User: How can a binder grip a site that mixes charged side chains, exposed backbone and small nonpolar patches? The target is a type VII secretion system protein EssD-like domain-containing protein from Pseudomonadota.

Target sequence: MTDAQNSIKASVGSKGAWDTALNGQLKPGAVYELSNGHKYVTDASGRVNKVEGTLSLNAMERNGYQQCAVGKCGAPKDEGGHLIAASLGGAGDKINIVPQASTLNRGDWRAMENEFRNALKEGKTVLVKIDLGYPAGGVRPNEFFVTAVIDGVEVTKRFKQ

Starting 82-residue minibinder: MIKSMEKAKDEDKFYLEILLENENGDEFLVVVQAIKKEDGTYGLGYQINSEGDGVIDEEIDEKVKEILKEYDDEIRKLLYSN

Reply: It has to fit the surface while giving new partners to polar groups that lose their water. All structures and binding changes here are computed, with no measurement to confirm them. Each trial alters the current lead, initially the starting binder, and only improvements carry forward.

User: Does Y15L with V31L gain or lose affinity?

Reply: It loses a great deal of predicted affinity. Binder Tyr15 and Val31 both rest against target Gly64, and the tyrosine also hydrogen-bonds to that backbone and touches target Tyr65. The variant cannot be placed reliably. Leucines may fit this surface poorly, but neither is tested alone.

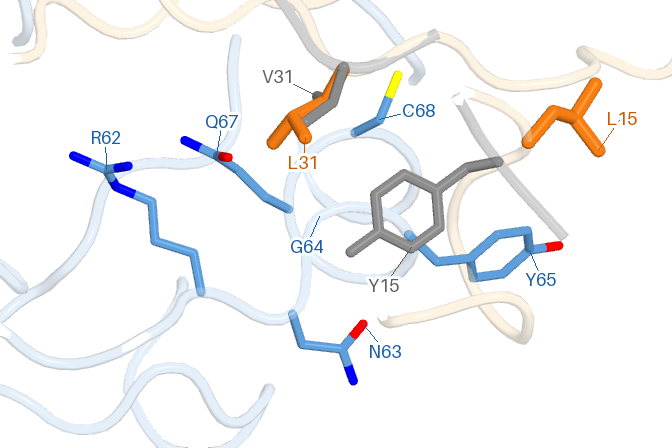
Y15L and V31L overlaid on the current lead's pose near target Gly64 and Tyr65, with old side chains gray, new ones orange and target residues blue. In every panel, a dashed line is a polar contact in that particular model; the text counts only contacts that most of the models share.

User: Does N49Y strengthen the binder's hold?

Reply: No, modelled binding gets much weaker. Binder Asn49 touches target Arg62 and hydrogen-bonds to Gln67. Tyrosine bonds to Arg62 instead, and binder Ser50 loses its bond to target Arg110, suggesting that the ring disturbs a polar network.

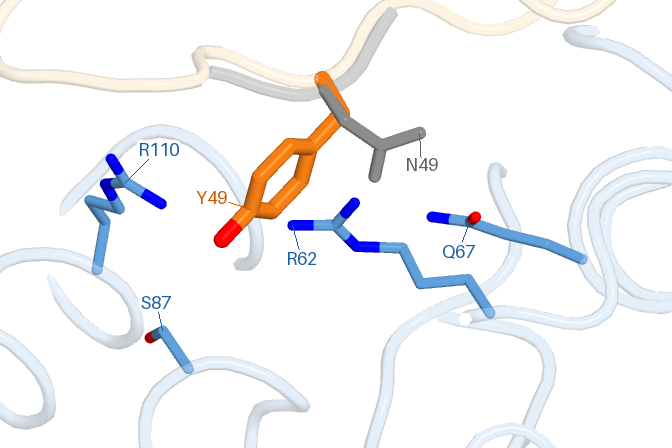
N49Y with target Arg62, Gln67 and Arg110.

User: How does affinity change with L29W and V31T?

Reply: Predicted affinity falls. Binder residue 29 only grazes target Arg62 either way. Binder Thr31 stays against target Gly64 and adds a hydrogen bond to its backbone, while new contacts form with target Lys15. These gains leave the decline unexplained.

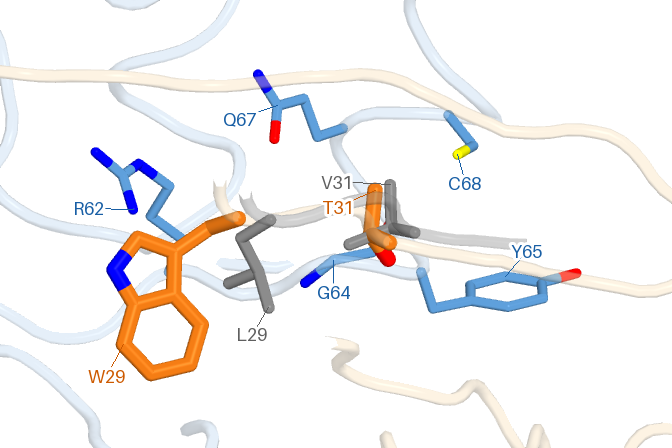
L29W and V31T with target Arg62 and Gly64.

User: Is D10W with E51W bad news for binding?

Reply: Yes, the prediction is very bad news. Binder Trp10 still touches target Trp18 but lacks aspartate's hydrogen bonds to target Asn63 and Gln66. Binder Trp51 gives up glutamate's salt bridge to target Arg62. Either loss could matter.

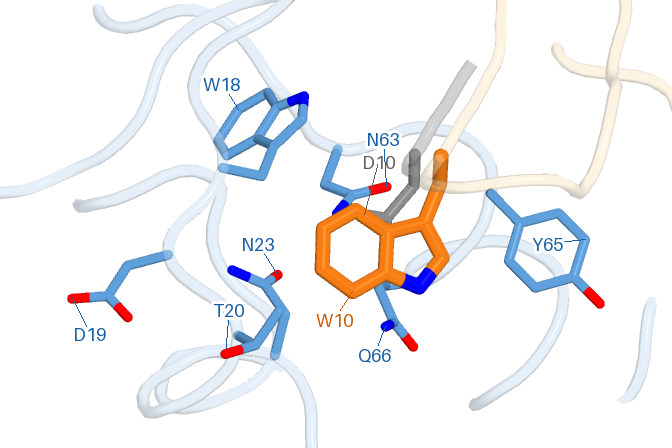
D10W with target Trp18, Asn63 and Gln66.

User: Does K13G gain or lose affinity?

Reply: It is predicted to lose heavily. Binder Lys13 lies against target Tyr65, and with glycine no dependable pose emerges. Removing the side chain may both cost that packing and loosen the strand.

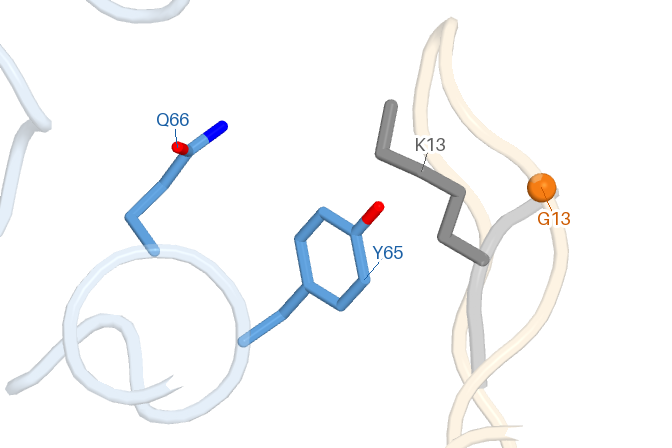
K13G with target Tyr65 and Gln66.

User: Does Q33F tighten the grip?

Reply: No, computed binding weakens. Binder Gln33 touches target Tyr65 and Cys68, hydrogen-bonding to the Tyr65 backbone. Phenylalanine keeps Cys68 and reaches target Lys72 but leaves Tyr65, perhaps because it is too bulky to settle there.

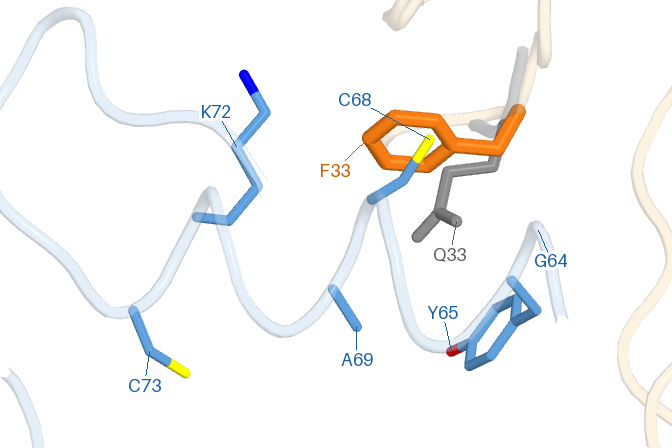
Q33F with target Tyr65, Cys68 and Lys72.

User: Describe the affinity change from Y46E with D61N.

Reply: Predicted affinity falls sharply, and the pose becomes uncertain. Binder Tyr46 only brushes target Cys68, whereas Asp61, on the binder's helix, forms a salt bridge with target Arg106. Neutralizing the aspartate could hurt, as could destabilizing the strand that carries residue 46.

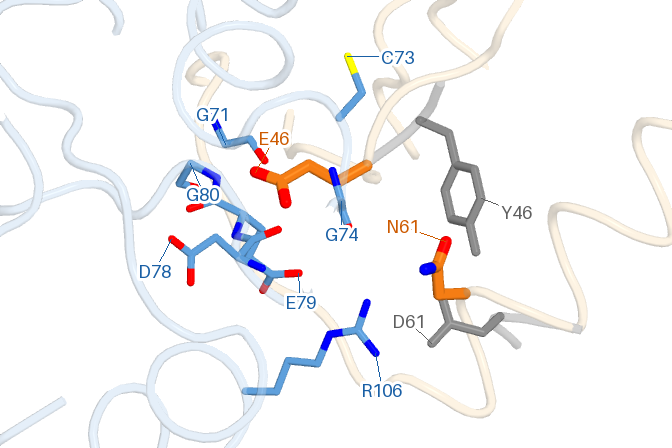
Y46E and D61N overlaid on the current lead's pose near target Glu79 and Arg106.

User: Is D53I bad news?

Reply: Yes, binding is expected to weaken. This binder loop residue scarcely meets target Arg110 before or after, so the contacts offer no clear reason.

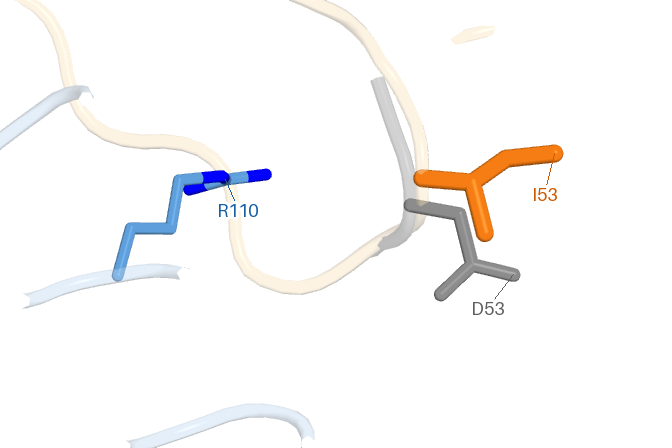
D53I with target Arg110.

User: Is affinity gained or lost with D10I?

Reply: Much is lost in the prediction, with no trustworthy pose. Isoleucine cannot reproduce the hydrogen bonds from binder Asp10 to target Asn63 and Gln66. As with tryptophan, a hydrophobic side chain seems a poor substitute.

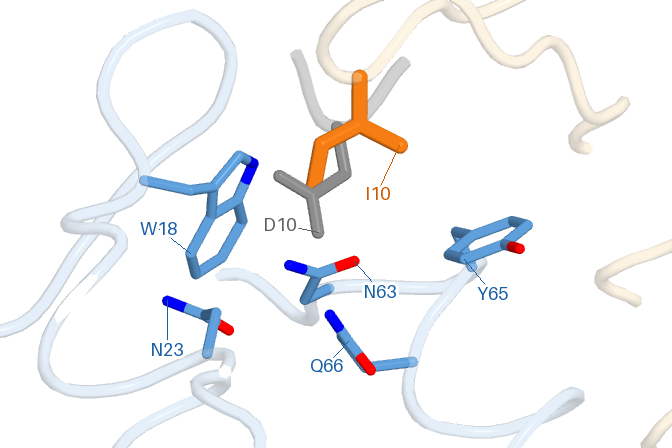
D10I with target Trp18, Asn63 and Gln66.

User: Does N49E strengthen binding?

Reply: No, predicted binding is far weaker. Binder Glu49 retains asparagine's hydrogen bond to target Gln67 and adds a salt bridge to target Arg62, so the contacts do not explain it. Both larger side chains tried here fare badly, hinting at limited room.

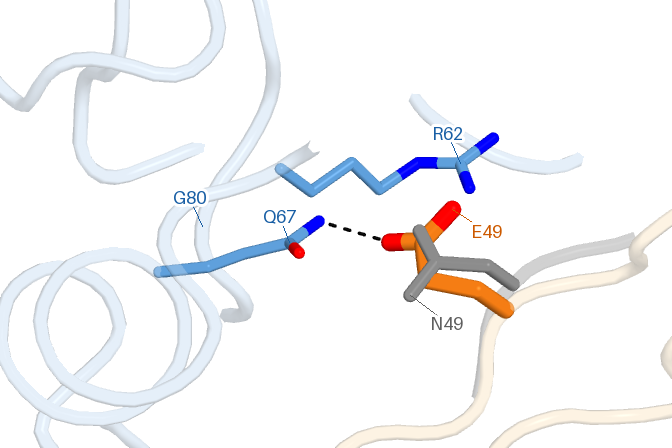
N49E with target Arg62 and Gln67.

User: What happens to affinity with Y15N and N49G?

Reply: Predicted affinity drops steeply, and the binder's placement is unresolved. It gives up both the ring covering target Gly64 and Tyr65 and the amide bonding to target Gln67. Their separate costs are unknown.

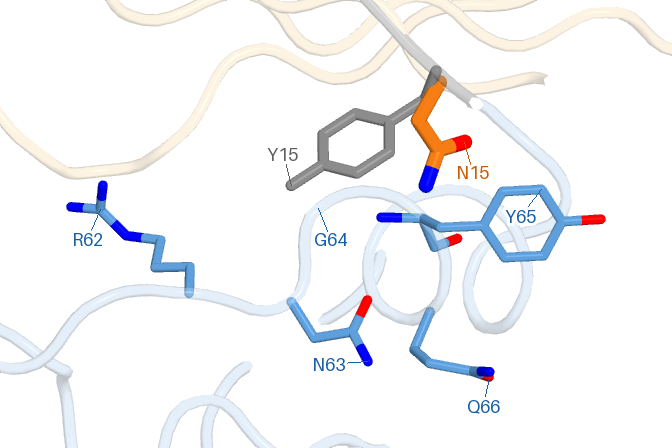
Y15N overlaid on the current lead's pose near target Gly64 and Tyr65.

User: Is Y15F with D53R bad for binding?

Reply: Yes, very bad in the model, which finds no reliable pose. Binder residue 15 loses its hydroxyl, the likely partner of the target's Gly64 backbone, while binder Arg53 could repel nearby target Arg110.

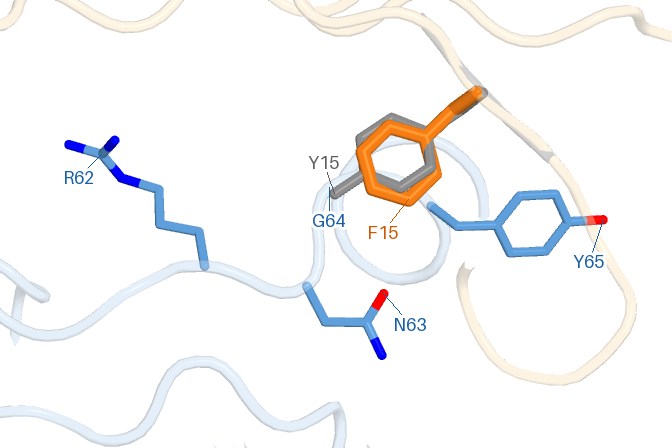
Y15F overlaid on the current lead's pose near target Gly64 and Tyr65.

User: Does K13Q with Y15F gain or lose affinity?

Reply: It loses predicted affinity. Binder Gln13 keeps lysine's contact with target Tyr65 and adds a hydrogen bond. Binder Phe15 still covers target Gly64 and Tyr65 but lacks the backbone bond. That loss may outweigh salt bridges gained elsewhere, though neither replacement is isolated.

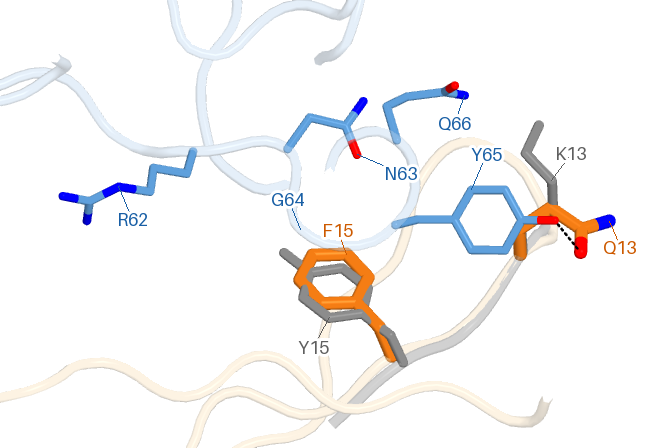
K13Q and Y15F with target Gly64 and Tyr65.

User: Does D10I with G45Y strengthen the hold?

Reply: No, modelled binding is much weaker, with no settled pose. Binder Gly45 hardly reaches target Cys68. Since D10I alone does similar damage, probably through lost hydrogen bonds, this says little about tyrosine. The starting binder remains the current lead.

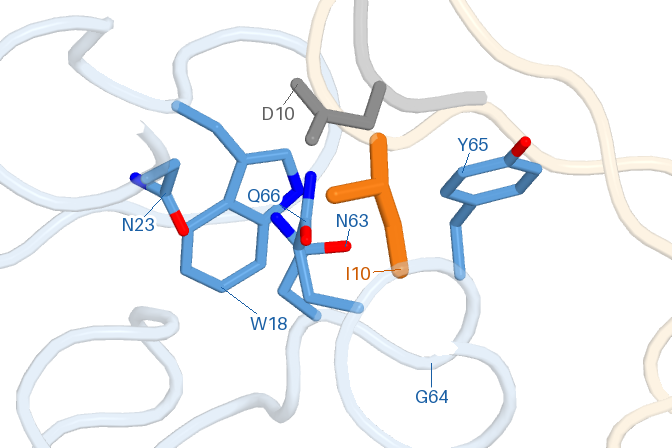
D10I overlaid on the current lead's pose near target Asn63 and Gln66.

User: Describe the affinity change from Q33A with D61E.

Reply: Predicted affinity rises, and both replacements enter the current lead. Binder Ala33 still touches target Tyr65 and Cys68 without glutamine's backbone bond, and binder Glu61 preserves the salt bridge to target Arg106. Binder Glu6 and Ala8 now meet target Lys15, while binder Tyr15 switches its hydrogen bond from target Gly64 to Trp18. A smaller side chain may let the sheet settle, or a longer acid may reach better; the trial cannot separate them.

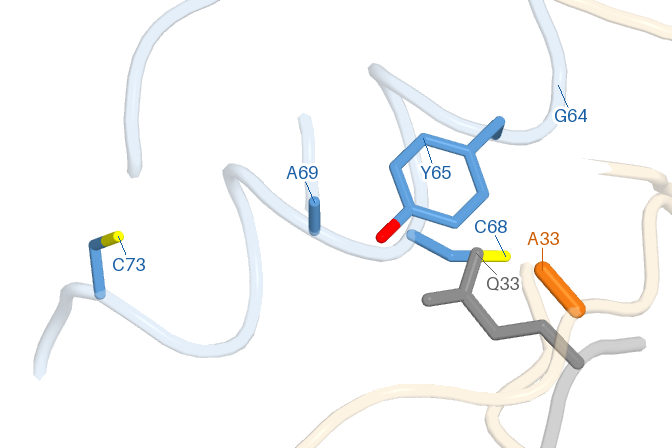
Q33A with target Tyr65 and Cys68.

User: Is G45T bad news for binding?

Reply: No, it is good news: predicted binding improves, and the replacement is kept. Where binder Gly45 only skims target Cys68 and Lys72, threonine sits against both. It plausibly fills a gap, and its branched shape suits a strand.

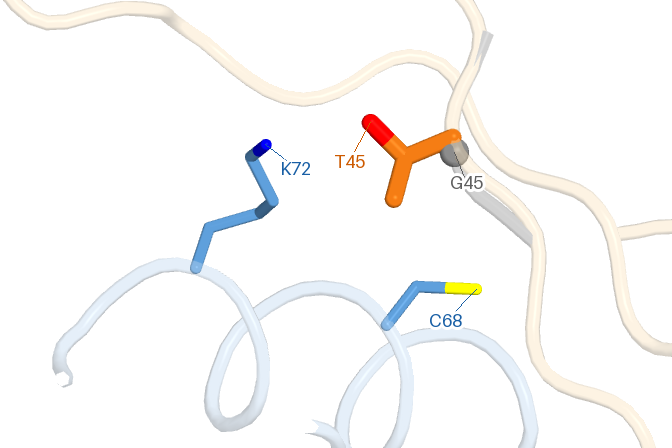
G45T with target Cys68 and Lys72.

User: Which design is best overall, and what does this target want?

Reply: The design carrying Q33A, G45T and D61E is predicted to bind far better than the start, with a confidently modelled interface.

Its sequence: MIKSMEKAKDEDKFYLEILLENENGDEFLVVVAAIKKEDGTYGLTYQINSEGDGVIDEEIEEKVKEILKEYDDEIRKLLYSN

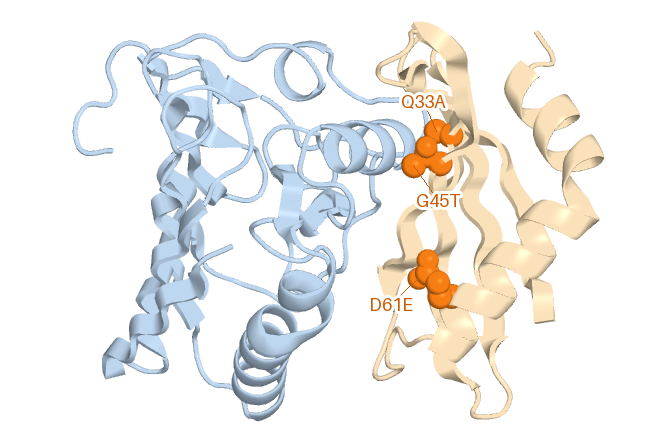
The whole complex, with the target pale blue, the binder pale orange, and Q33A, G45T and D61E as orange spheres.

The predictions favor compact binder side chains against the target helix bearing Tyr65, Cys68 and Lys72: threonine at 45 and, less certainly, alanine at 33. Binder Lys13, Tyr15 and Val31 cover target Gly64 and Tyr65, although the evidence for keeping the last two comes from paired replacements.

Around that patch, they favor short polar side chains: binder Asp10 for target Asn63 and Gln66, and binder Asn49 for target Arg62 and Gln67. Binder acids at 6 and 17 pair with target Lys15, and those at 51 and 61 with target Arg62 and Arg106, respectively.

They disfavor hydrophobic replacements at binder positions 10 and 53, glycine at 13, phenylalanine at 33 and larger side chains at 49, even when these add contacts.